Designing a nanobody against ribosomal protein bS20

The nanobody covers a mostly helical surface where leucines and isoleucines lie among positively charged lysines and arginines. This surface belongs to small ribosomal subunit protein bS20 from an Acidobacteriota bacterium.

Target sequence: MANIKSAAKKARRDVKARLRNRGSRSSLKTQLKSFDALILSGNRAEALKLLPAIFGLVDRAQKTGLIHKNAANRKKSRLSIKVKKLK

Starting nanobody: DVQLVESGGGLVQAGGSLRVSCAASGRSISSLAMGWFRQAPGKEREFVAAISSSGGSTYYADSVKGRFTISRDSAKNTVYLQMNSLKPEDTAVYYCAARIAFDIDADNDDGFKYYWGQGTQVTVSS

All structures and changes in binding described here are predicted, not measured. Residues are numbered sequentially along each chain, without an antibody numbering scheme. Every mutation is in the binder, whose three binding loops are CDR1, CDR2 and CDR3. Each variant is built on and compared with the best design so far, initially the starting nanobody, and only improvements are carried forward.

1. A33->P replaces a CDR1 alanine that rests against target D36. Predicted affinity falls sharply. The variant has no reliable binding pose, perhaps because proline constrains the backbone and removes its amide hydrogen.

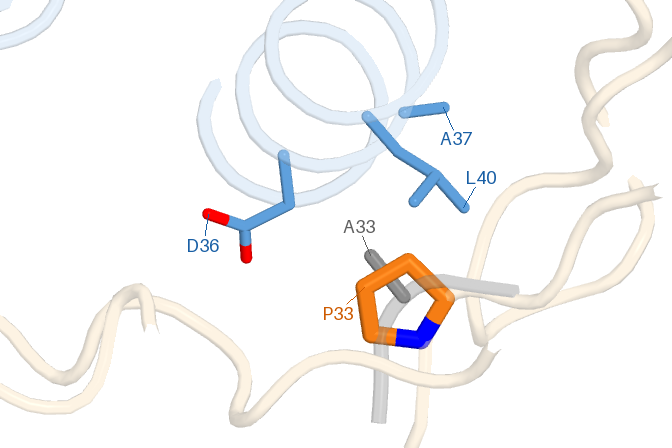
A33->P near target D36, A37 and L40, with the old side chain gray, the new one orange and target residues blue. The close-ups each come from a single predicted structure, whose polar contacts are dashed; the discussion ignores those that don't recur across predictions.

2. Y114->H changes a CDR3 tyrosine that lies against target L40 and hydrogen-bonds to its backbone. The variant ranks about the same. Histidine only grazes L40, and binder Y59 loses a hydrogen bond to target S34, suggesting that these contacts are dispensable here.

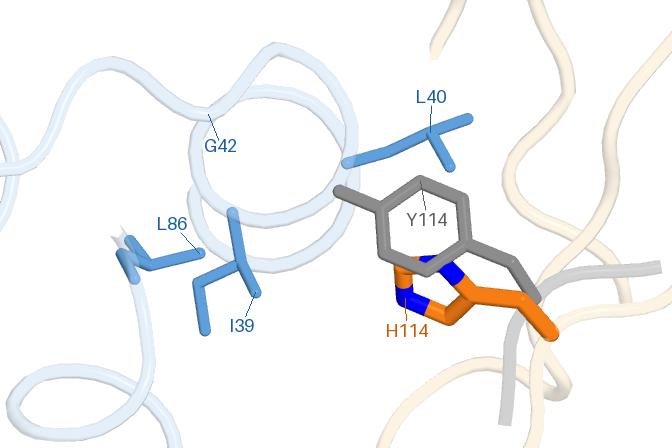
Y114->H beside target I39, L40 and G42.

3. S52->I puts a branched hydrocarbon in CDR2, where serine lightly contacts target K33, S34 and A37. This is expected to reduce affinity. No dependable pose emerges, and crowding against the helix is one possible cause.

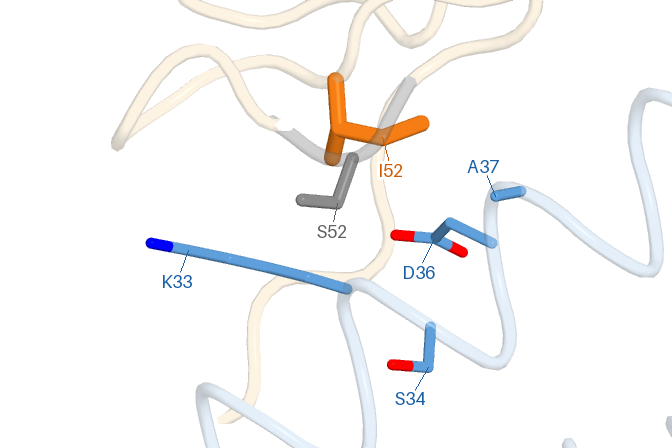
S52->I with target K33, S34 and A37.

4. N108->D adds a negative charge at a CDR3 position that skims target R78. Predicted affinity is essentially unchanged. Aspartate stays in equally marginal contact: a nearby opposite charge does not guarantee a salt bridge.

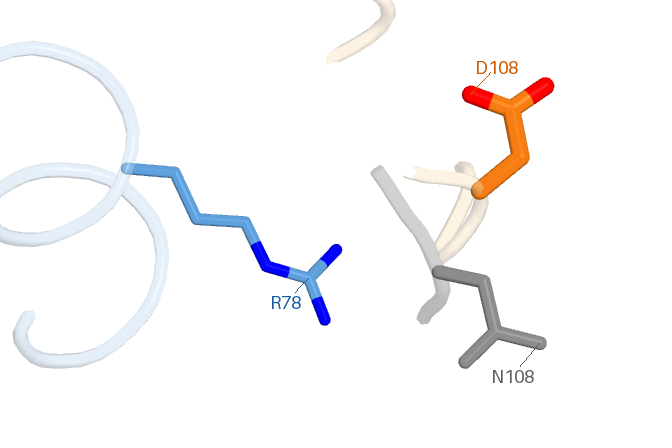
N108->D and target R78.

5. G111->L gives a side chain to a CDR3 glycine just within reach of target K82. The variant ranks worse. Leucine finds no lasting partner, while binder R99 gains contact with target I39 and binder S57 loses its packing against target S34. The loop may need glycine's flexibility.

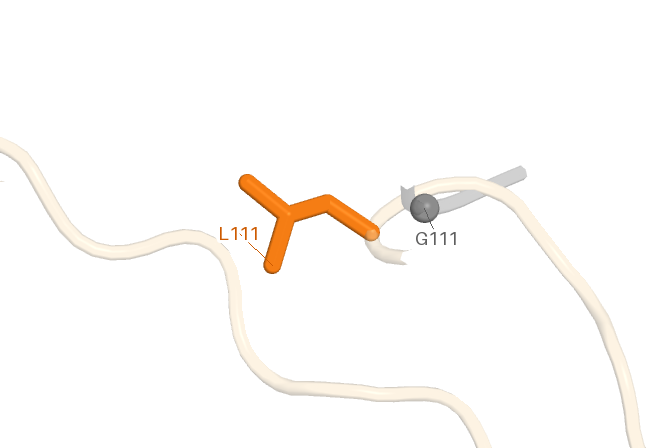
G111->L in the binder.

6. A33->N introduces a polar amide where alanine meets target D36. A large loss of affinity is predicted. The binder cannot be placed with confidence, and since asparagine and proline both exceed alanine in size, space may be the shared problem.

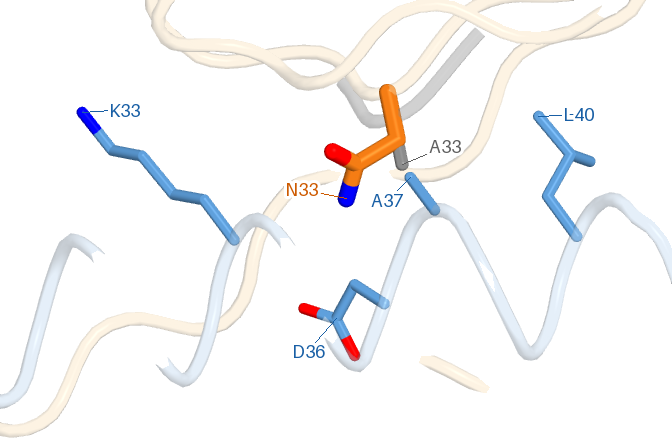
A33->N among target K33, D36, A37 and L40.

7. Y114->N shortens the residue that contacts target L40 through packing and a hydrogen bond to its backbone. Predicted affinity holds steady. Little contact with L40 remains, binder Y59 again loses a bond to target S34, and binder A33 gains contact with target A37. Position 114 apparently does not require a ring.

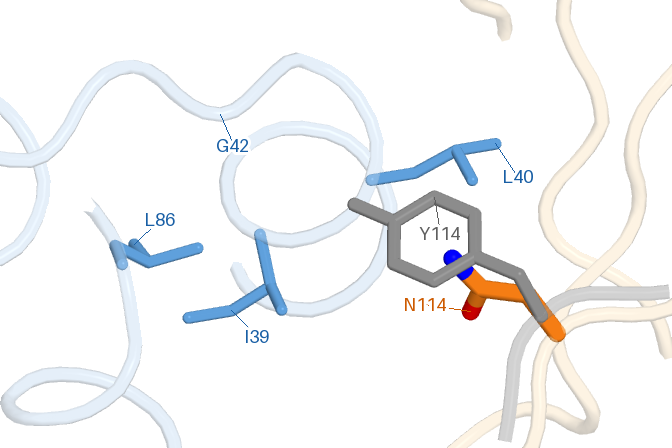
Y114->N near target I39, L40 and G42.

8. G35->D places an acid in CDR1, where glycine brushes target L40. The variant ranks far worse. It yields no trustworthy pose, plausibly because a charge is costly to bury in a tight space beside leucine.

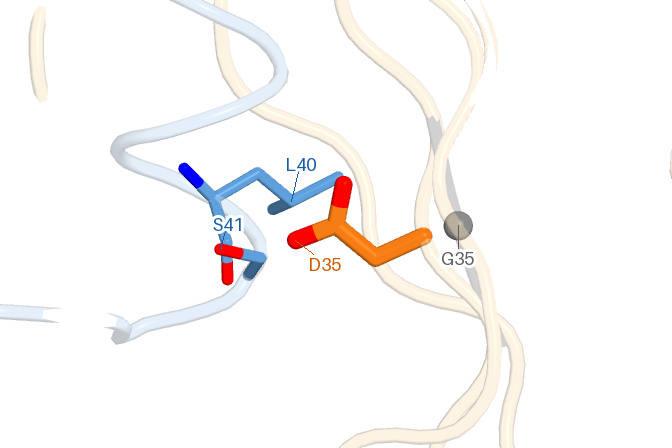
G35->D laid onto the earlier design's pose, with target L40 and S41.

9. I104->L moves the branch point of a CDR3 side chain nestled among target L28, K29, L32, I67 and K75, with its backbone hydrogen-bonded to K75. The ranking hardly moves. Leucine keeps all of this except the K29 contact, as might be expected from its similar size and hydrophobicity.

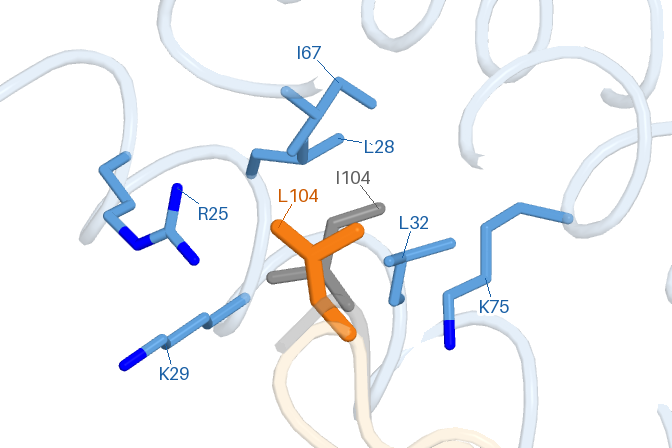
I104->L amid target L28, K29, L32, I67 and K75.

10. A33->Y swaps the methyl group against target D36 for an aromatic side chain. Predicted affinity drops steeply. Once more there is no reliable pose. Three chemically different replacements now point to a site with little room beyond alanine.

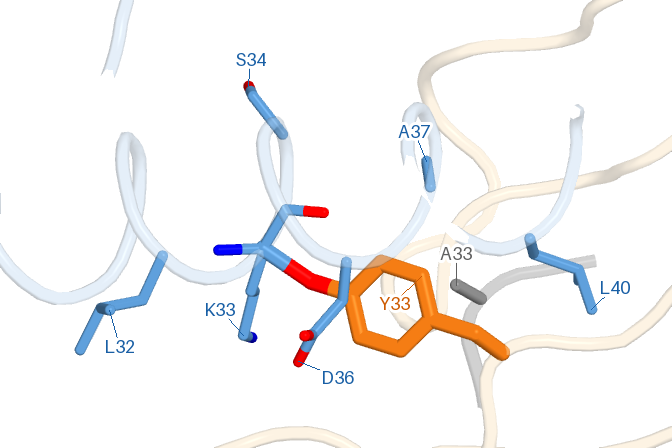
A33->Y with target K33, D36, A37 and L40.

11. F102->R replaces a CDR3 ring that sits against target L32, K75 and L79, while its backbone bonds to target D36. The variant ranks worse. The backbone bond survives, but the packing disappears and arginine lies near target R78 and K82. Among other shifts, binder D105 loses its salt bridge to target K29. Lost hydrophobic contact and charge repulsion probably both contribute.

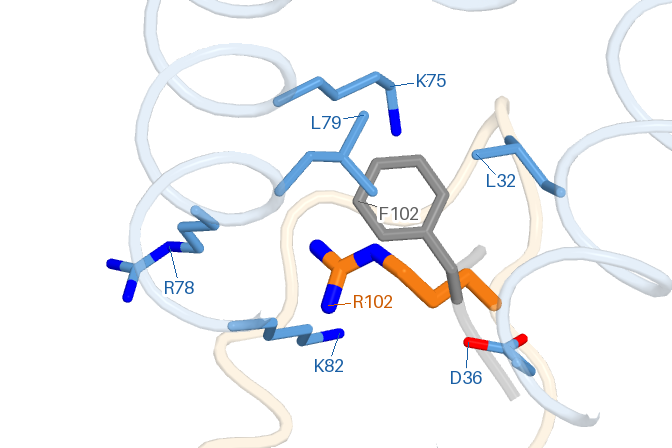
F102->R near target L32, D36, R78, L79 and K82.

12. S54->N lengthens a CDR2 residue that only grazes target K33. Predicted affinity rises, making this the best design so far. Asparagine settles against K33, and binder D109 gains a salt bridge with target K82. The extra reach probably helps, although the distant bridge may also contribute.

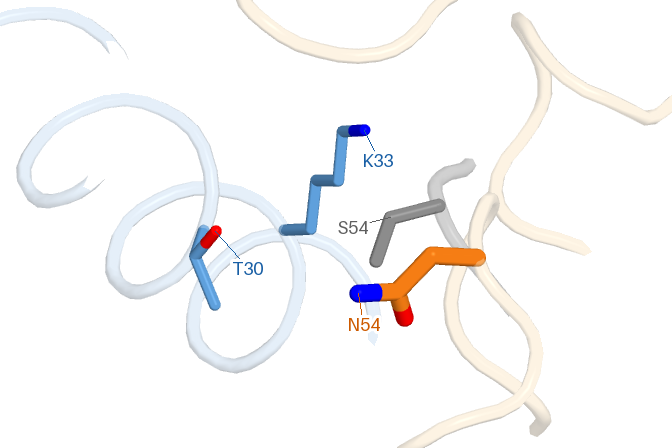
S54->N beside target T30 and K33.

13. A97->H enlarges a residue at the base of CDR3 that has faint contact with target L40. No appreciable change in affinity is expected. Histidine presses against L40, but binder Y114 loses its hold on that residue and the bridge from binder D109 to target K82 disappears. Gains and losses seem to cancel.

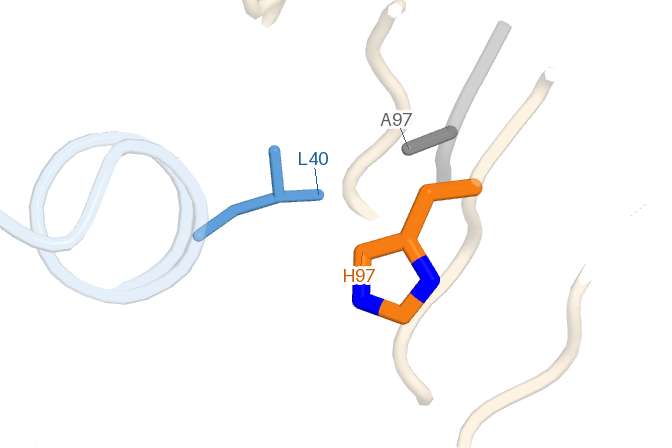
A97->H and target L40.

14. R99->W exchanges a CDR3 arginine lying along target I39 and L40 for tryptophan. The variant ranks much worse. No convincing pose is found. Despite the hydrophobic neighbours, a broad, rigid ring may not fit where a flexible chain does.

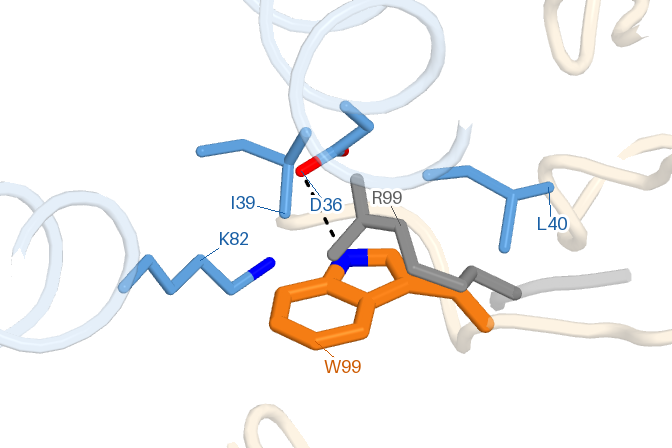
R99->W among target D36, I39, L40 and K82.

15. A106->S adds a hydroxyl to a CDR3 residue whose backbone hydrogen-bonds to target K75. The mutation is expected to enhance affinity and is kept alongside N54. The backbone bond persists, and binder D107 gains a salt bridge with K75. The benefit may be indirect, arising from how the loop sits.

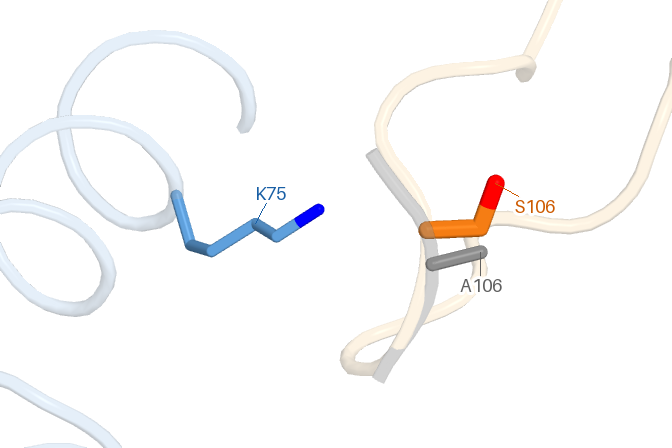
A106->S next to target K75.

16. I104->F brings an aromatic ring to the position touching target L28, K29, L32, I67 and K75. The variant ranks better and becomes the best design so far. Phenylalanine contacts all of these but K29 and makes a backbone hydrogen bond to K75. Binder D103 loses its backbone bond to K75, and binder D109 loses a bridge to target R78. Fuller occupation of the hydrophobic patch likely outweighs those losses.

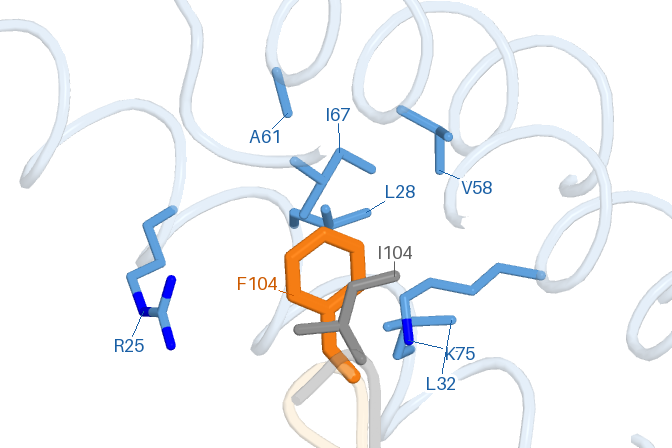
I104->F amid target L28, L32, V58, I67 and K75.

17. F104->L substitutes leucine for the ring against target L28, L32, I67 and K75. Predicted affinity falls a long way, so F104 stays. Leucine keeps the backbone bond to K75 but no longer packs against it, while binder Y59 and D103 regain hydrogen bonds. Leucine earlier matched isoleucine, which suggests that neither fills this site as phenylalanine does, though the contacts hardly explain so large a drop.

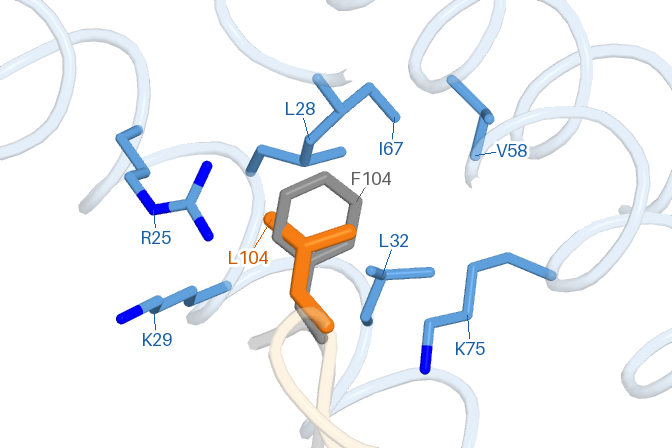
F104->L with target L28, L32, I67 and K75.

18. S106->G removes the side chain of a serine that by now only brushes target K75. The variant ranks about level, and serine is retained. Glycine lightly contacts target K75 and R78, and binder F102 gains packing against R78. The hydroxyl thus seems unnecessary; serine and glycine may both permit a loop shape that alanine favors less.

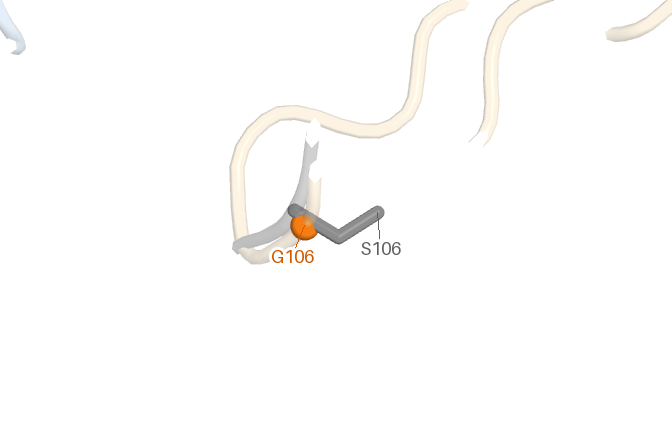
S106->G in the binder.

The best design overall carries S54->N/I104->F/A106->S. It ranks far better than the start, and its interface is predicted with moderate confidence.

Final sequence: DVQLVESGGGLVQAGGSLRVSCAASGRSISSLAMGWFRQAPGKEREFVAAISSNGGSTYYADSVKGRFTISRDSAKNTVYLQMNSLKPEDTAVYYCAARIAFDFDSDNDDGFKYYWGQGTQVTVSS

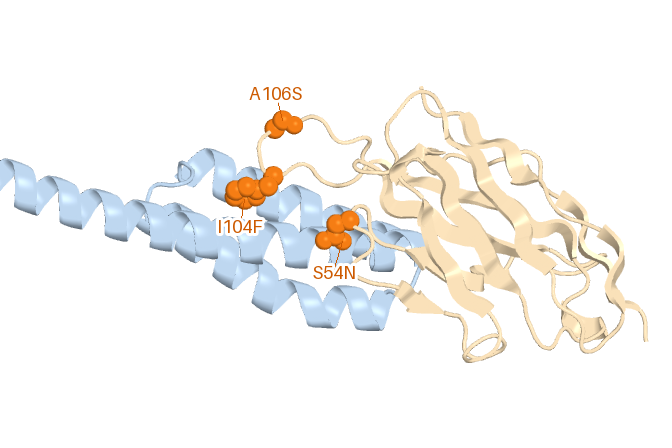
The final complex, with the target pale blue, the binder pale orange and side chains that differ from the start as orange spheres.

Against this target, the predictions favor a CDR3 with a hydrophobic centre and acidic surroundings. Binder F102 covers target L32 and L79, and binder F104 covers target L28, L32 and I67, where a ring outranks either branched side chain tried. Binder D105 pairs with target R25 and K29, binder D107 with target R74, and binder D109 with target K82, although these acids are not themselves tested. Also untested are binder F37, F47 and F112, which contact target L40, S41 and the region around K82, respectively.

Elsewhere in the binder, the predictions favor asparagine at 54 to reach target K33, serine or glycine at 106, and arginine over tryptophan at 99. Positions 97, 108 and 114 tolerate the replacements tried without gaining from them. The changes to avoid are enlarging the small residues A33, G35, S52 and G111, and putting a positive charge at 102 beside the target's own lysines and arginines.